# Reading a nanobody's interface with D-ribose pyranase

Our nanobody covers a helix and a neighbouring strand of D-ribose pyranase from Aeromonas salmonicida. This surface offers acidic side chains, hydrophobic patches and exposed backbone. All structures and binding effects here are computed, not measured.

The target: MKRGVLLNAPLSALVAQMGHTDEITVCDAGLPIPAGPERIDLALMAGTPNLQTVLKALLTDLVVEKVIMASEIKLISPDTHQALLDQIETHSLEQGKPIAIEYCLHEEFKTRSRQSKAIVRSGEITPYANLILCAGVAF

The starting binder: DVQLVESGGGVVQPGGSLRLSCVASGYTSDIFTLGWYRQAPGKEREKVAHILSSGSELYADSAKGRFTISRDESKNTVYLQMNSLRPEDTAAYYCRAYDFETNTAYWGQGTLVTVSS

The two are predicted to dock like this:
């Protein structure tokens, strides 16, 4: 079997193909997914897998230099927002490289997600629980 | 500009305790990770303990069970309580702040901790 935390075949292939500044959107179950990006649908049922679980799996093998979230998450889903911040802050420490956090309006977030290499759908049912990961370099 | 000033270093015997302090000023953002690094002579700087913007605490394996990080926001101060000190804890200890919104790291000048009989 594959060793390590990330076992999912489509996600493993995606992470291996990520170049500097390539983007991945990780989204809740309700985010509209446009044509263009590869759709990777992991949603099994409401709440499963949640966003933090999908993010944990992706971050184990990915250098991230920037994360983008919709500003609405701060007010509407503050507990989820803080949990995502904890994961981003922890990952910045673990990878030993800075991560910038950017916010934009949800409508702008949807437009930016069109440029992602892939959009990974979770079972998350919390409003605005979406983020874009911008890949960095290990060197 | 953010400025960090460490204090509380010194010489202690093995098994002793020290409390390091880092006073921060000039914060403008809400998303900061605060923490302590150390560098022993001839070694790379290593993480010791961090406190996340949520107040969650992270510890290096070498620090777990012996060191405690805490923050007093009213004084803009982060502390490192170091107990059961060992000779291998001898290092310069640096306070670090990282602002995720400006993508900027800030470092203190360091405080020396020496553990010897």
């Amino acid at each position: 079997m594959k060793r390590g935390v990330l076992l999912n075949a489509p996600l493993s292939a995606l992470v291996a193909q990520m170049g500097h500044t390539d983007e991945i959107t990780v989204c809740d179950a309700g985010l509209p997914i446009p044509a263009g990006p590869e759709r990777i649908d992991l949603a099994l049922m409401a709440g499963t897998p949640n966003l933090q679980t999908v993010l944990k799996a992706l971050l184990t093998d990915l250098v991230v230099e920037k994360v983008i979230m919709a500003s609405e998450i701060k007010l509407i889903s503050p507990d989820t927002h803080q949990a995502l911040l904890d994961q981003i802050e922890t990952h910045s420490l673990e990878q030993g490289k800075p991560i910038a956090i950017e916010y934009c309006l949800h409508e702008e977030f949807k437009t930016r997600s069109r440029q992602s290499k892939a959009i990974v759908r979770s079972g998350e049912i919390t409003p605005y629980a979406n983020l874009i990961l911008c890949a960095g370099v290990a060197f | 500009d953010v400025q960090l000033v460490e204090s509380g270093g010194g010489v202690v015997q093995p098994g002793g305790s020290l409390r390091l302090s880092c006073v921060a000023s000039g914060y403008t953002s809400d998303i900061f990770t605060l923490g302590w690094y150390r560098q022993a002579p001839g070694k790379e700087r290593e993480k010791v303990a961090h406190i996340l913007s949520s107040g969650s605490e992270l510890y290096a394996d070498s620090a777990k069970g012996r060191f405690t990080i805490s923050r007093d926001e009213s004084k803009n101060t982060v502390y490192l309580q170091m107990n059961s000190l060992r000779p291998e804890d001898t290092a310069a200890y640096y306070c670090r702040a990282y602002d995720f919104e400006t993508n900027t790291a800030y470092w203190g000048q360091g405080t020396l901790v020496t553990v010897s009989s």

Initially, the binder's CDR2 loop meets the helix around target D86 and E89, while CDR3 follows target P98 to I101. Each variant is compared with the parent sequence, the best design so far.

## 1. F32→N and L58→F

Good or bad for binding: F32→N with L58→F? Very bad, by prediction. In the parent sequence, binder F32 grazes target E89 and binder L58 rests on target T90. The variant has no reliable placement, so we cannot separate the changes, and neither stays.

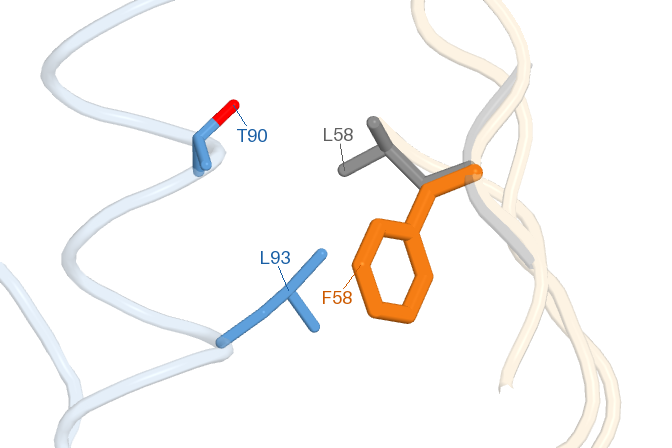
L58→F overlaid on the parent pose, with the old side chain gray, the new one orange, and target T90 and L93 blue. Throughout, dashed lines are the polar contacts of just the one model drawn; the text counts only contacts that most of the models share.

## 2. S56→G and Y98→V

Do S56→G and Y98→V make the binder less effective? No, it is predicted to be about equally effective. Binder position 56 stops brushing target D86, and position 98 loses target P98 and a hydrogen bond to target I99's backbone. A new bond from binder N103 to target A100's backbone may compensate. The parent sequence stands.

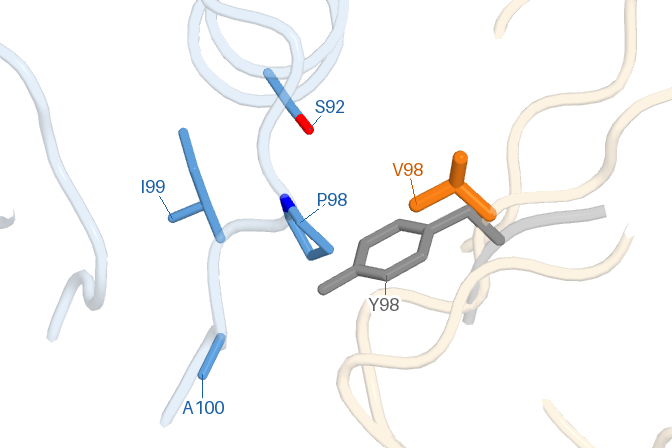
Y98→V beside target S92, P98, I99 and A100.

## 3. S54→G and N103→H

Tighter or looser binding after S54→G and N103→H? Tighter, the prediction says, and both carry forward. Glycine gives up serine's packing on target Q82 and hydrogen bond to target D86, while histidine lies against target A100 as asparagine does. These contacts do not explain the gain.

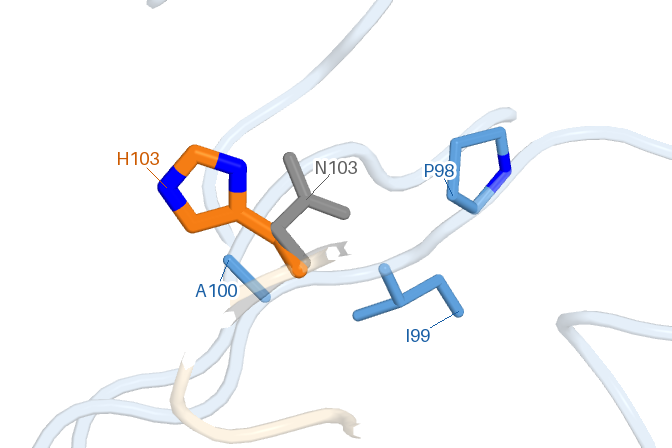
N103→H beside target P98, I99 and A100.

## 4. I31→M and L58→H

How would I31→M and L58→H alter engagement with the target? They greatly weaken predicted engagement and are dropped. Binder I31 normally nestles against target L85 and Y103, and binder L58 against target T90. No dependable pose emerges; perhaps branched hydrophobic side chains fit one or both sites better.

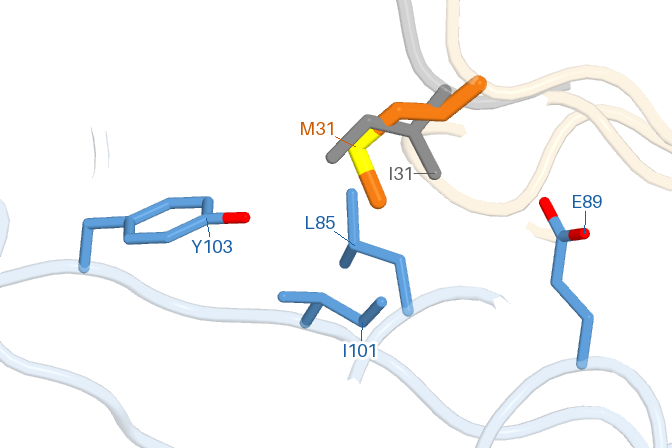
I31→M among target L85, E89, I101 and Y103.

## 5. I31→Y and T33→P

Are I31→Y and T33→P good or bad for binding? Very bad in the model, so neither is kept. Tyrosine retains target L85 but trades target Y103 for H81, and binder F100 loses target I88. Proline touches target E89 but lacks the hydroxyl with which threonine can hydrogen-bond to it, a plausible cost.

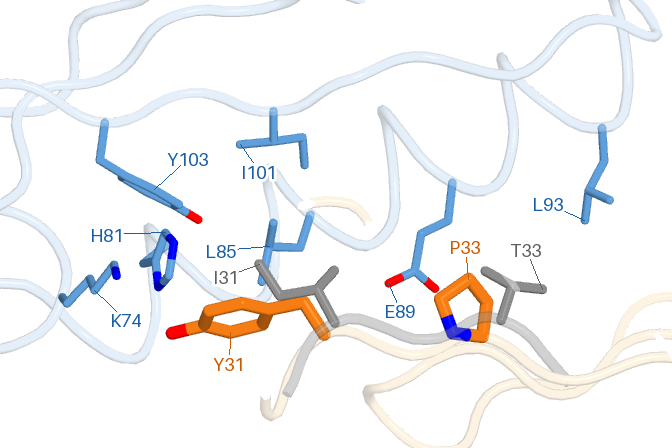
I31→Y and T33→P near target H81, L85, E89 and Y103.

## 6. L52→N and F100→S

Do L52→N and F100→S render the binder less effective? Yes, far less by prediction, and both are discarded. Binder L52 ordinarily covers target D86 and E89, while binder F100 bridges helix and strand, from target I88 to I101. The variant finds no convincing pose, possibly because small polar groups cannot replace that hydrophobic bulk.

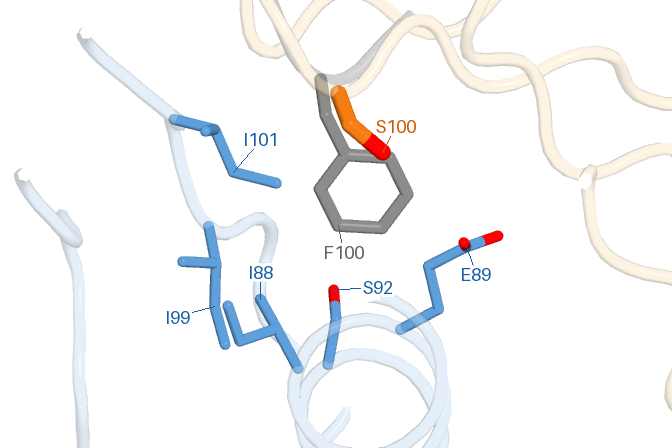
F100→S overlaid on the parent pose, near target I88, E89, S92 and I101.

## 7. S53→G and G54→Y

Tighter or looser after S53→G and G54→Y? Much looser, as computed; the parent sequence remains. Binder S53 hydrogen-bonds to target E89 through both side chain and backbone, while binder G54 skims target Q82 and D86. The variant's placement is uncertain, but a missing hydroxyl or a crowding ring could be responsible.

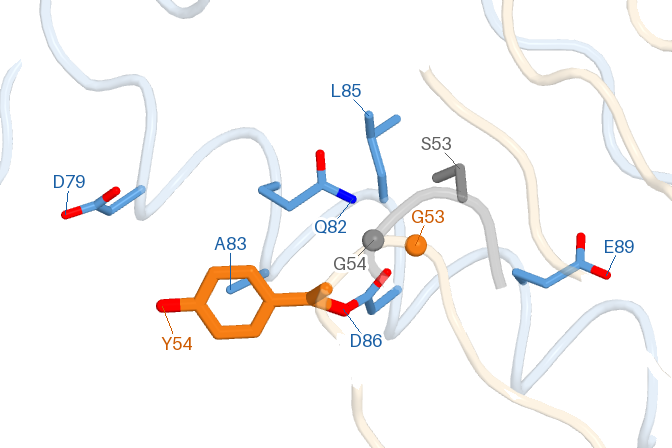
S53→G and G54→Y near target Q82, D86 and E89.

## 8. L58→F and F100→Y

What would L58→F and F100→Y do to engagement? They sharply weaken it in the model, and the pair is set aside. Both enlarge side chains already in contact, the first with target T90 and the second with target helix and strand. Without a trustworthy pose, either could be at fault.

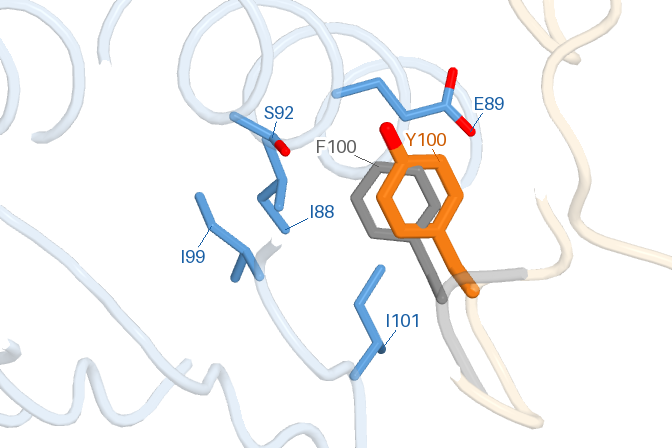
F100→Y among target I88, E89, S92, I99 and I101.

## 9. F100→Y and T102→R

Good or bad for binding: F100→Y with T102→R? Good, by prediction, and both join the parent sequence. Tyrosine keeps target E89, S92 and the backbone bond to target I101, though it loses target I88 and I99. Binder position 102 makes no lasting contact before or after, so the gain is unexplained. Suspicion in variant 8 now shifts toward L58→F.

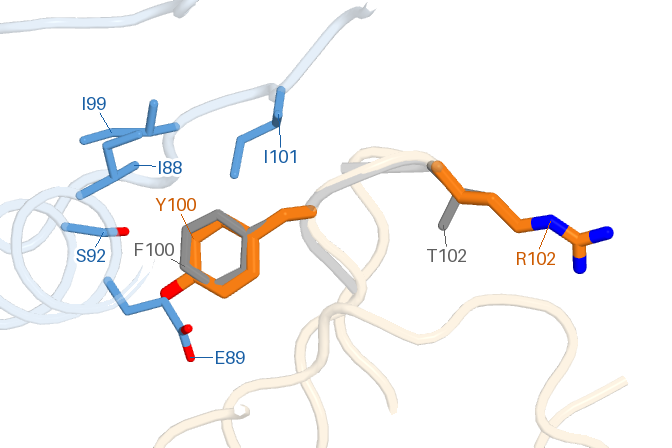
F100→Y and T102→R with target E89, S92 and I101.

## 10. T33→R and S56→K

Is the binder less effective with T33→R and S56→K? Yes, predicted binding falls steeply, and neither stays. Arginine hydrogen-bonds to target S92 instead of E89, and lysine forfeits the bond serine now makes to target D86. Binder S53 also loses target Q82, and binder Y100 loses target S92. Apparently, positive charge near an acidic helix cannot replace well-placed hydroxyls.

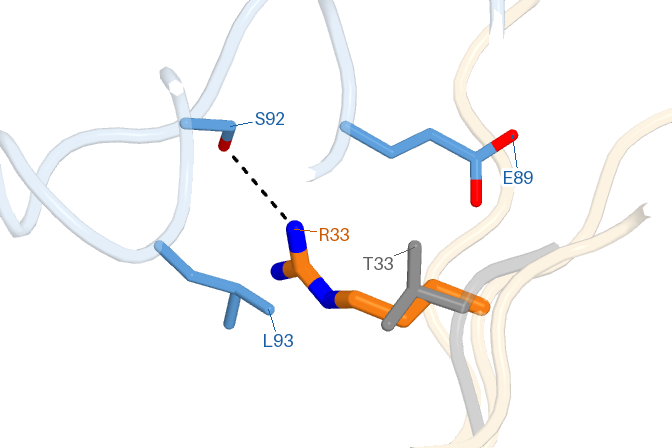
T33→R beside target E89, S92 and L93.

## 11. G54→Y and Y100→E

Does binding tighten or loosen with G54→Y and Y100→E? It is expected to loosen greatly, so both are dropped. No credible pose results. Tyrosine may crowd target Q82 and D86, which glycine only grazes, and glutamate replaces a ring lying against target E89 with a charge that could repel it.

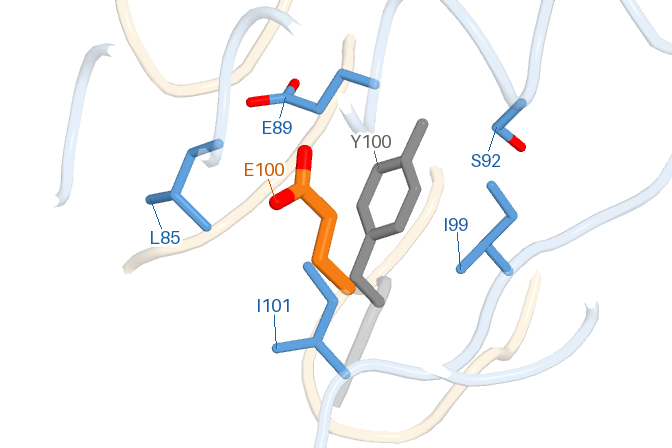
Y100→E overlaid on the parent pose, near target E89, S92 and I101.

## 12. T33→R and S56→G

How would T33→R and S56→G affect engagement? Modelled engagement becomes far weaker, and the parent sequence stands. The variant, which cannot be placed reliably, lacks the hydroxyls that bond to target E89 and D86. Since variant 2 tolerates S56→G, albeit in an earlier background, arginine is the likelier culprit.

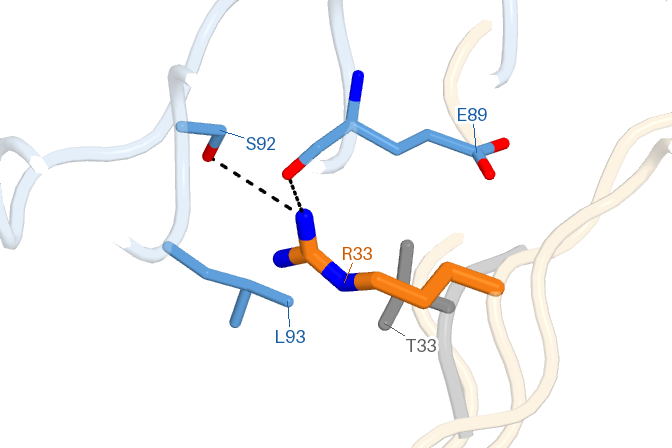
T33→R with target E89, S92 and L93.

## 13. D30→S and A105→F

Are D30→S and A105→F good or bad for binding? Good, the model says, and both carry forward. Phenylalanine reaches target P98, where alanine has no stable contact; binder position 30 remains uninvolved. Binder I31 gains target I101, while binder T33 loses target L93. Aromatic rings stack well on proline, which may explain the improvement, though neither change is tested alone.

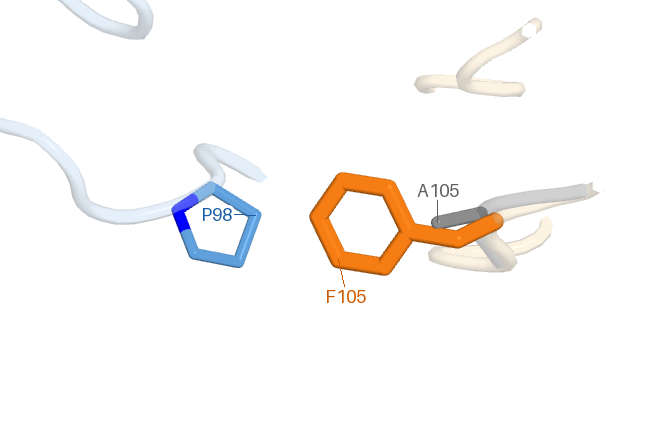
A105→F beside target P98.

## 14. T33→S and H103→G

Do T33→S and H103→G leave the binder less effective? Yes, much less by prediction, and neither is kept. Serine misses threonine's hydrogen bond to target E89, and glycine merely brushes target P98 and A100, where histidine packs. Binder L52 and Y98 gain helix contacts, but binder I31 loses its whole hydrophobic patch, suggesting a shifted interface.

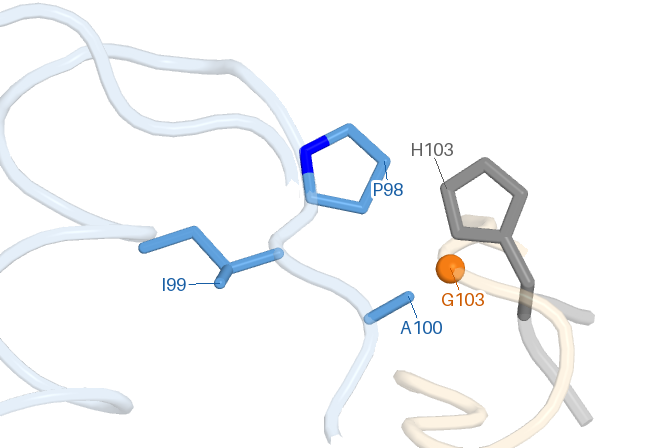
H103→G beside target P98, I99 and A100.

## 15. H50→R and S56→G

Tighter or looser binding after H50→R and S56→G? Far looser, as modelled, so both are discarded. In the parent sequence, binder H50 leans on target L93, and binder S56 now only skims target D86. No pose is convincing; a long, charged arginine may suit that leucine poorly.

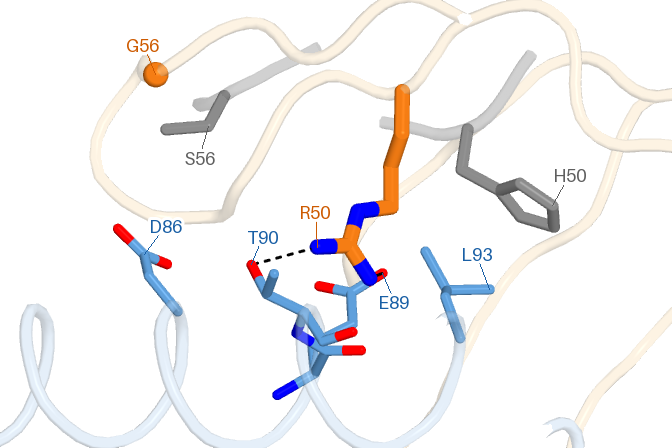
H50→R and S56→G near target D86, E89, T90 and L93.

## 16. L58→F and R96→K

How would L58→F and R96→K change engagement? They are predicted to weaken it severely, and neither stays. Phenylalanine loses leucine's contact with target T90, and lysine loses arginine's faint touch on target L93. Binder L52 gains target D86, but binder K47 no longer bonds to target L93's backbone. Variants 1 and 8 also point toward phenylalanine, though none isolates it.

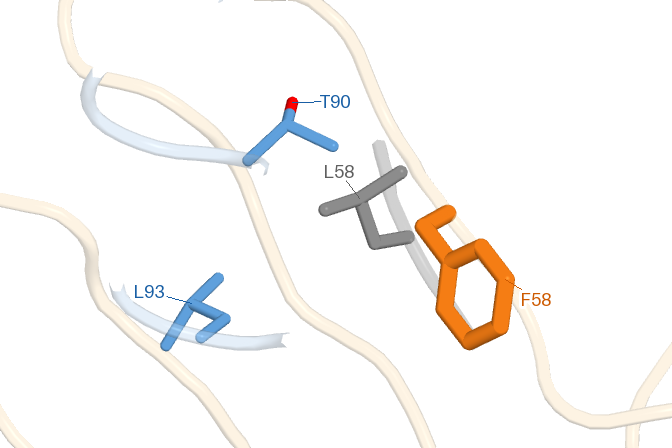
L58→F beside target T90 and L93.

## What does this target want?

The best design is variant 13, predicted to bind far better than the start. It carries D30→S, S54→G, F100→Y, T102→R, N103→H and A105→F.

Its sequence: DVQLVESGGGVVQPGGSLRLSCVASGYTSSIFTLGWYRQAPGKEREKVAHILSGGSELYADSAKGRFTISRDESKNTVYLQMNSLRPEDTAAYYCRAYDYERHTFYWGQGTLVTVSS

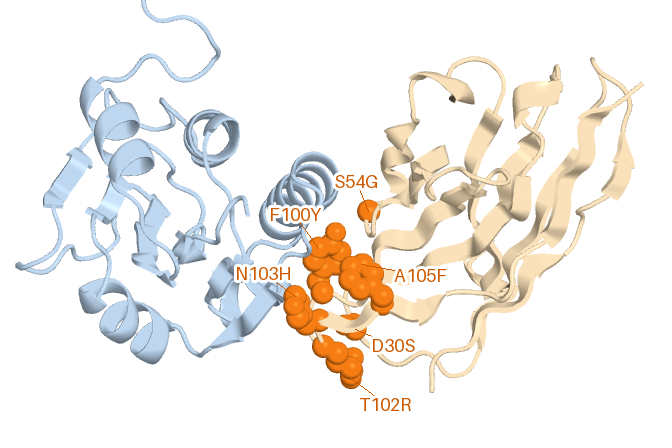
The final complex, with the target pale blue, the binder pale orange and side chains that differ from the start as orange spheres.

Along the helix, the predictions favor short hydrogen-bond donors, binder T33 and S53, directed at target E89. Medium-sized side chains pack around them: binder I31 on target L85, I101 and Y103, and binder H50, L52 and L58 on target L93, E89 and T90 respectively.

Along the strand, they favor an aromatic residue at binder position 100, its backbone paired with target I101, and rings at binder positions 103 and 105 against target P98. Binder Y98 appears more dispensable.

They disfavor arginine at binder position 33 or 50, rings at 54 or 58, and small or acidic polar residues at 100. Because every change comes paired with another, each preference remains an inference.